A site that mixes aromatic rings with arginines asks a binder to cover nonpolar surface while accommodating positive charge next to it. This was the problem posed by the pesticidal crystal protein Cry22Aa Ig-like domain-containing protein from Flavobacterium, at a site built largely from loops.

Target sequence: MKYLKKIKIAGITMLFLTILSCSLEPEIGSTVTYFPDITLKGATIVFVPLGSAYNDPGVSATENGVAIEYTSTAVGVNRKSNKLDTNIQDEYIQTYKATNKDGFANTVTRTVIVYKTGDLVNSIEGVYTSTAARNGSTPSAAYRDMKYIYIWKNTDGTYEISDAFGGWYPIARAIANSNTPGGKMNAVNISTNTFTFPGNPMTNTYFGGVATLTAVTVNPATKKVVVSCDWDTGTTLYKFVSTLTQVQL

Starting design, a helical minibinder of 93 residues: SIMKEMLKFLKELEKELIEALKDGDITKAEKRIARLVIDPLHDGVEEVFEELKEEYRRRRERGDDDAEEEEKEDEKTYKEIKKVFQRMFKALQ

Here is the predicted structure of the unmutated complex.
Amino acid sequence: MKYLKKIKIAGITMLFLTILSCSLEPEIGSTVTYFPDITLKGATIVFVPLGSAYNDPGVSATENGVAIEYTSTAVGVNRKSNKLDTNIQDEYIQTYKATNKDGFANTVTRTVIVYKTGDLVNSIEGVYTSTAARNGSTPSAAYRDMKYIYIWKNTDGTYEISDAFGGWYPIARAIANSNTPGGKMNAVNISTNTFTFPGNPMTNTYFGGVATLTAVTVNPATKKVVVSCDWDTGTTLYKFVSTLTQVQL
Amino acid sequence: SIMKEMLKFLKELEKELIEALKDGDITKAEKRIARLVIDPLHDGVEEVFEELKEEYRRRRERGDDDAEEEEKEDEKTYKEIKKVFQRMFKALQ
Repeated sequence: MKYLKKIKIAGITMLFLTILSCSLEPEIGSTVTYFPDITLKGATIVFVPLGSAYNDPGVSATENGVAIEYTSTAVGVNRKSNKLDTNIQDEYIQTYKATNKDGFANTVTRTVIVYKTGDLVNSIEGVYTSTAARNGSTPSAAYRDMKYIYIWKNTDGTYEISDAFGGWYPIARAIANSNTPGGKMNAVNISTNTFTFPGNPMTNTYFGGVATLTAVTVNPATKKVVVSCDWDTGTTLYKFVSTLTQVQL
Repeated sequence: SIMKEMLKFLKELEKELIEALKDGDITKAEKRIARLVIDPLHDGVEEVFEELKEEYRRRRERGDDDAEEEEKEDEKTYKEIKKVFQRMFKALQ
């Protein structure tokens, strides 16, 4: 059964290629279908202060040089909003879609980051670059200055990090849906680095296991926040140390 | 080169993984096990490439004129290896 399906698929593919090759000349004069051309206006990444208006630059959408209509949607990457909400700190992926009259579509995306930059005395909110070590590793280039890790403030007053492993899997390893969410940080006293972790234990979205935030240290002078997280995969214990550098926006 | 042999092996591994997934009998637990096995394999390949980069640095210090071109070829091959890992991890979603 399995091998017969493979043989049938290969045979159908070969037949299709043969028919396509034979028909190229006879189809000269067929109506040409133009896919929409869609390109971003403005920057590919836009930073919007929390609570500010987002002035959408839009796109240029054309079919054979003639402007056509487009639509857009957005999703919040970390907090899962189904729309771009400038009152909710997150990274948003905004997708623009143009469809021609024949039903063919193209898309482009813009990243919109709704942010607030804390002073690291009263708030650790921010957009961060991340340099991550695992089990005391010296970070190679893939694990240095990863863009981006977010710390937002929840309505209950806790802070939350977008990936408790500092971007190790979703950024450095480029594995879709591989962050470790739920890393809440209750700041008992920022100046003494006194935090509790009401989101423990966590699990990695892709790999599973049991993850535990263990420490946060904040250095306002260097703009750094260091986050420590243990991860038990069931077979291996990993220790992540993520050195976050706050982007000054 | 060692990087090209690794790429060849990993492409065969990807092929076998995709065929097994098409049969539809892989449980969530089996996918999790596969992810946890493949992740250390990525670690091993990455470590080999970092060691090769250090050897290319030493060859350049010794005046070996071929080191730069050979390093570029290994970097190209390593980029293809990362794409194989990305496809395997996507297939195991």

Every structure and binding outcome here was computed, not measured. Each trial modified the parent sequence, meaning the best design up to that point.

Trial 1 combined D23→Q and F89→L. Binder D23, in helix 1, had no lasting target contact, while F89, in helix 3, lay against target I175, Y206 and F207 and made a backbone hydrogen bond to Y206. Engagement with the target was predicted to be impaired. The variant could not be placed reliably, though leucine may have covered this patch less well than a ring.

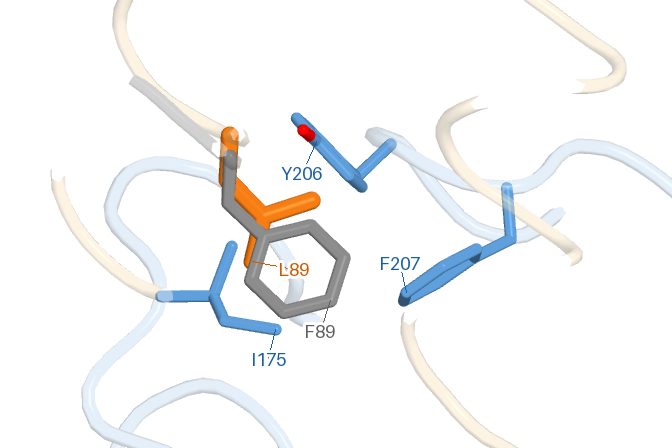
F89→L on the parent pose near target I175, Y206 and F207, with the old side chain gray, the new one orange and target residues blue. Only one of the repeated predictions is pictured each time, with dashes for its possible hydrogen bonds; a bond that most other predictions lack is treated as absent in the text.

Trial 2 made E19→R, D39→N and L92→E. Binder D39, in helix 2, packed against target Y169 and F207, hydrogen-bonded to Y169 and formed a salt bridge with R173. Binder L92 grazed target Y206, and E19 had no regular partner. The complex was expected to form much less readily. No dependable structure emerged; losing the salt bridge or putting charge beside Y206 could have contributed.

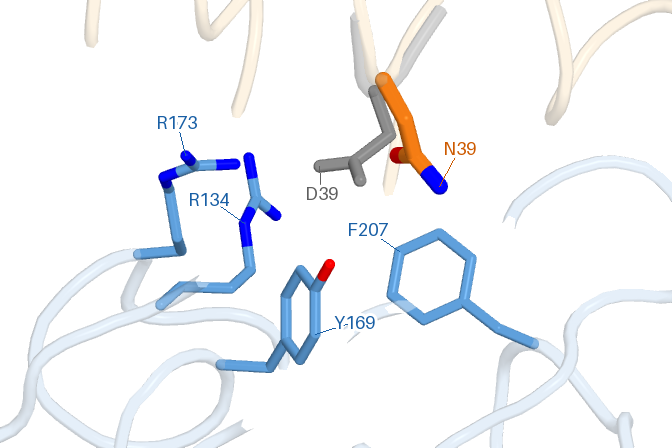
D39→N on the parent pose, with target R134, Y169, R173 and F207.

Trial 3 brought together E50→Y, F89→N and Q93→T. Binder E50 brushed target S140, F89 covered the patch around Y206, and the terminal Q93 touched Y206 and hydrogen-bonded to the backbone of target A176. The prediction was much looser binding. The new contacts were uncertain, but smaller side chains at 89 and 93 plausibly left Y206 poorly covered.

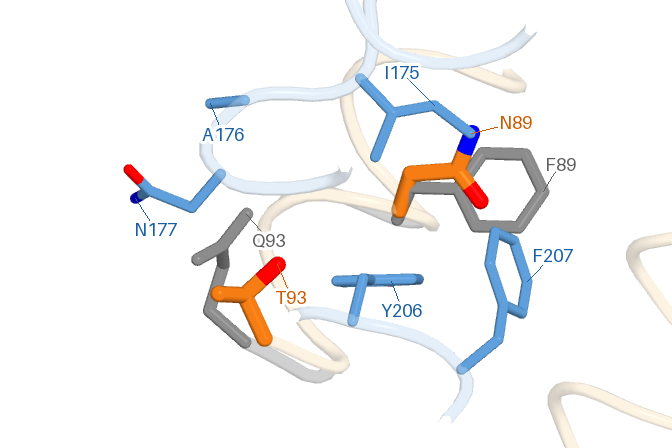
F89→N and Q93→T on the parent pose, with target I175, A176, Y206 and F207.

Trial 4 introduced E19→Y, D43→E and L92→K. Binder D43, in helix 2, formed salt bridges with target R134 and R173, whereas E19 and L92 offered little or no contact. Modelled engagement was greatly impaired, with no reliable pose. Glutamate kept the charge, so its extra length may have been the difficulty, although the other substitutions could also have mattered.

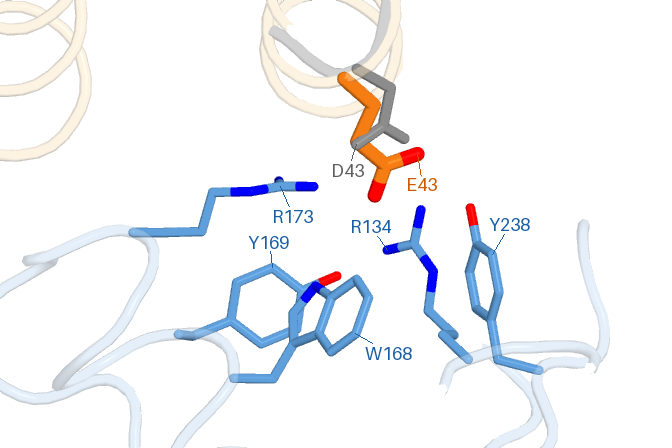
D43→E on the parent pose, with target R134, Y169 and R173.

Trial 5 tested D23→L, L36→F and Q86→K. Binder L36, in helix 2, rested on target F207 and T233, Q86 skimmed target R173 and A174, and D23 lay outside the interface. The complex was predicted to form far less readily, and its geometry was unresolved. Phenylalanine might have crowded F207, or lysine might have repelled R173.

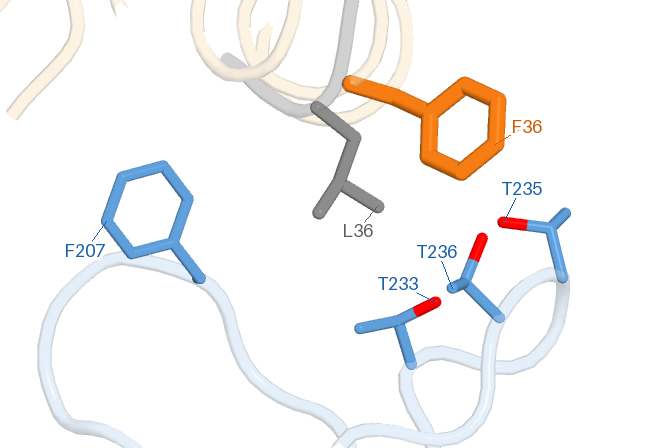
L36→F on the parent pose, with target F207 and T233.

Trial 6 paired D39→Q with Q86→M, replacing the binder acid that bonded to target Y169 and R173 and the glutamine at the edge of R173. Much looser binding was computed, without a trustworthy pose. As with asparagine, a neutral amide at 39 may have removed a charge pairing that this parent sequence relied on.

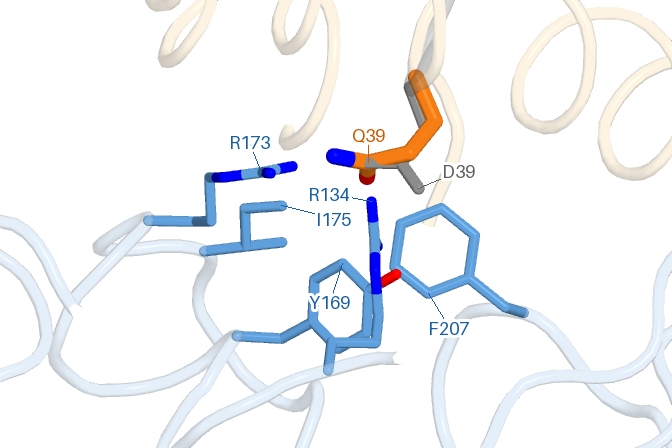
D39→Q on the parent pose, with target Y169, R173 and F207.

Trial 7 combined D23→M, outside the interface, with D43→E, at the binder acid bridging target R134 and R173. Predicted engagement was severely impaired, and the binder had no convincing placement. Two losses with different companion substitutions suggested, without proving, that the arginines suited aspartate's shorter reach.

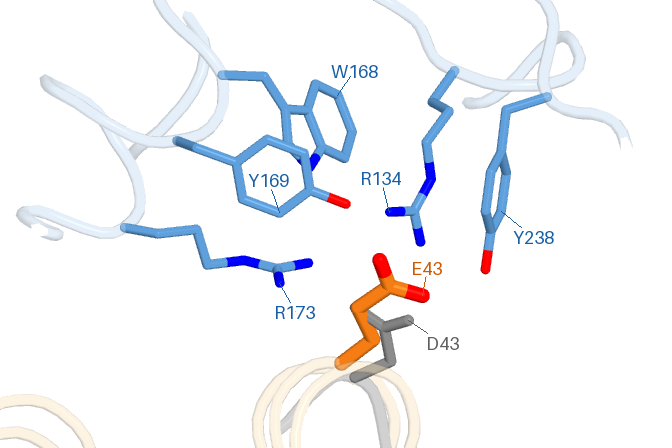
D43→E on the parent pose, among target R134, W168, R173 and Y238.

Trial 8 made D39→I alone, at the binder position touching target Y169, R173 and F207. The complex was expected to form much less readily. No new contacts could be assigned, but this substitution had to account for the loss. In this parent sequence, a nonpolar side chain apparently could not make up for the hydrogen bond and salt bridge.

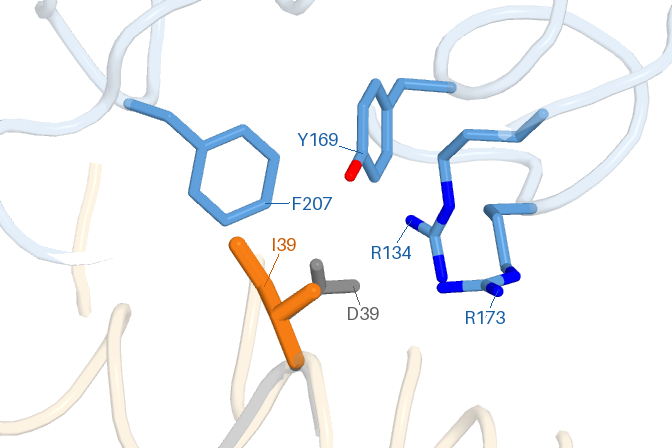
D39→I on the parent pose, with target R134, Y169, R173 and F207.

Trial 9 introduced H42→W in helix 2, where the binder's histidine had touched and hydrogen-bonded to target R173. The prediction was much tighter binding, and the variant became the parent sequence. W42 lay against R173 without the hydrogen bond, the binder shifted, and its Q86 gained a hydrogen bond to the R173 backbone. A broad indole ring suits arginine's flat, charged group, so a cation–π interaction was a plausible contributor.

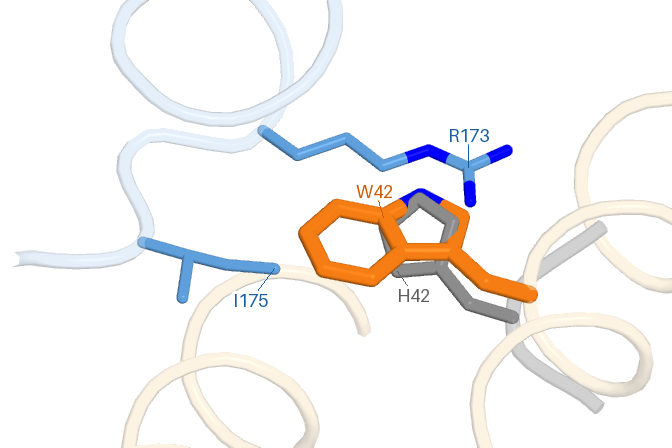
H42→W beside target R173 and I175.

Trial 10 made I18→L, E71→L and F89→H. Of these binder residues, only F89 had regularly touched the target, at I175, Y206 and F207. Engagement was predicted to be enhanced, and all three substitutions were carried forward. H89 kept the packing and backbone bond and added a hydrogen bond to Y206. In the shifted pose, binder Q93 gained packing against target A176 and a hydrogen bond to N177. Histidine may have helped by being both a ring and polar, unlike leucine or asparagine, but its effect was not isolated.

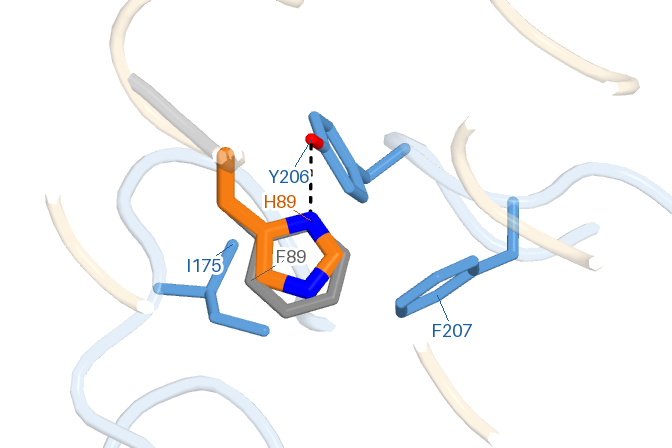
F89→H with target I175, Y206 and F207, the old binder laid onto the new pose.

Trial 11 tested L21→F, R32→V and K90→E. Binder R32, in helix 2, now leaned on target G208, while L21 and K90 had no persistent target partners. The complex was expected to form far less readily, and no clear pose was found. Valine may have been too short to reach that loop, or the other substitutions may have disturbed the binder's helices.

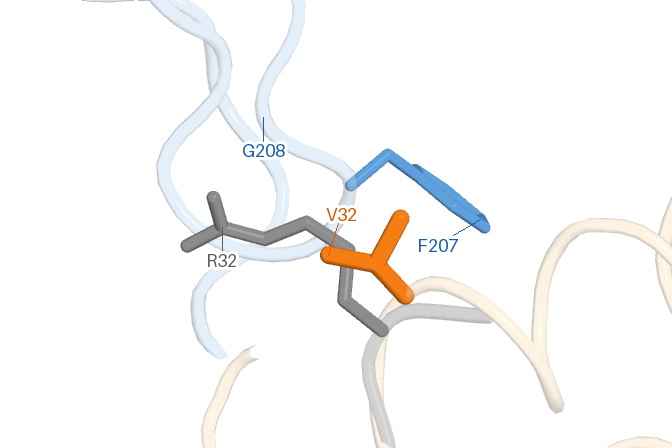
R32→V on the parent pose, with target F207 and G208.

Trial 12 paired L10→A with D39→I. Binder L10, in helix 1, had no lasting target contact, and D39 still engaged target Y169, R173 and F207. Tighter binding was computed, and both substitutions joined the parent sequence. I39 gave up the polar bonds but nestled against target Y169, F207, W231 and Y238. The pose moved, and binder R32 gained a hydrogen bond to the backbone of target T233. The contrast with trial 8 suggested that the intervening substitutions had positioned isoleucine to reach this aromatic cluster, although L10→A could also have contributed.

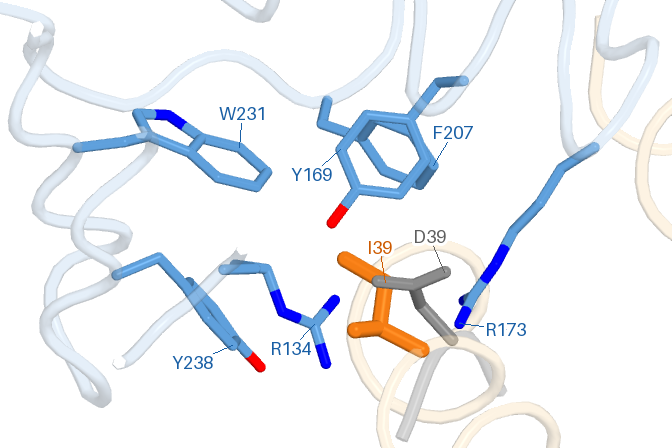
D39→I with target Y169, F207, W231 and Y238, the old binder laid onto the new pose.

Trial 13 made L92→F near the end of helix 3, where the binder's leucine only brushed target Y206. Modelled engagement was greatly impaired, leaving no reliable structure. So slight a contact did not explain the loss, though a bulkier ring might have disrupted nearby packing.

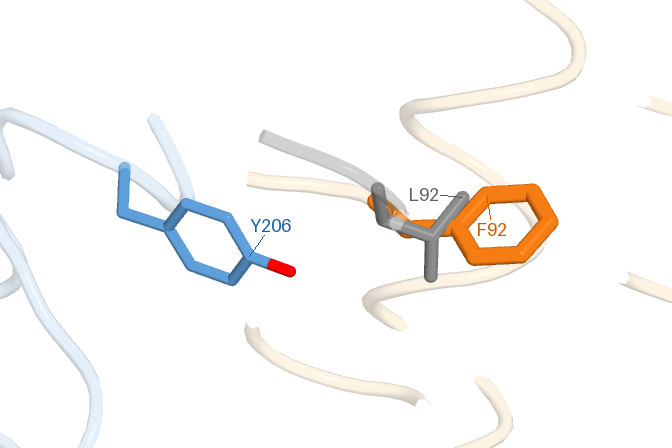
L92→F on the parent pose, beside target Y206.

Trial 14 introduced E46→V in helix 2. The binder's glutamate had packed against and hydrogen-bonded to target Y143 and formed a salt bridge with R173. The complex was predicted to form much less readily. Its arrangement was uncertain, but valine could make neither polar interaction, which probably explained the decline.

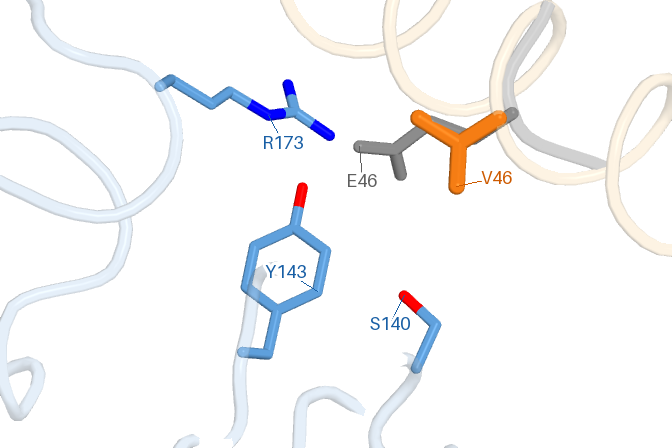
E46→V on the parent pose, with target S140, Y143 and R173.

Trial 15 tested R57→E, at a helix 2 position with no sustained target contact. Predicted binding held about steady, and the parent sequence was retained. E57 also stayed clear of the target, presumably leaving the charge reversal little to act on.

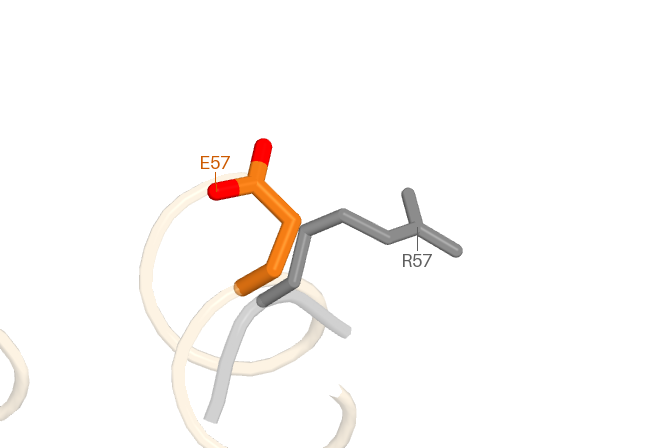
R57→E, with no target residue close enough to be drawn.

The best design overall came from trial 12 and carried L10→A, I18→L, D39→I, H42→W, E71→L and F89→H. It was predicted to bind far better than the starting design, with a confidently modelled interface.

Final sequence: SIMKEMLKFAKELEKELLEALKDGDITKAEKRIARLVIIPLWDGVEEVFEELKEEYRRRRERGDDDAEEELKEDEKTYKEIKKVFQRMHKALQ

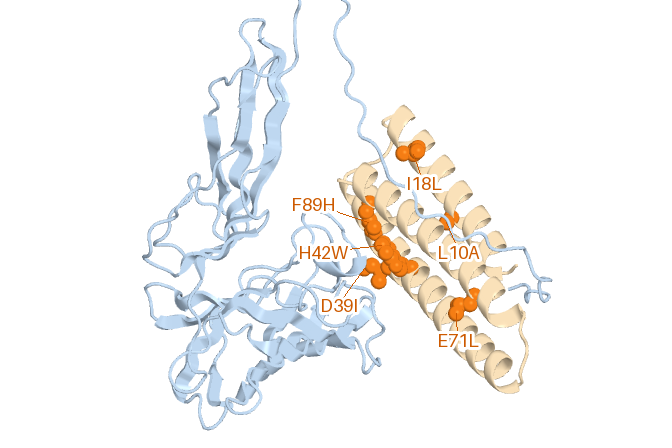
The whole final complex, with the target pale blue, the binder pale orange and side chains that differ from the start as orange spheres.

The predictions favored a binder that met this target with helix 2 and the end of helix 3. Around the target's arginines, they favored tryptophan at 42 against R173, a short acid at 43 bridging R134 and R173, and glutamate at 46 reaching Y143 and R173. Over the aromatic surface, they favored leucine at 36, a ring able to hydrogen-bond at 89, and isoleucine at 39, though the latter only alongside the other retained substitutions. Binder R32, R35, Q86 and Q93 completed the interface with hydrogen bonds to the target's backbone.

The predictions disfavored valine at 46, phenylalanine at 92 and removing the acid at 39 from the starting design. Less certainly, because the substitutions came in groups, they also disfavored a longer acid at 43, an aromatic ring at 36, a short side chain at 32 and losing the ring at 89.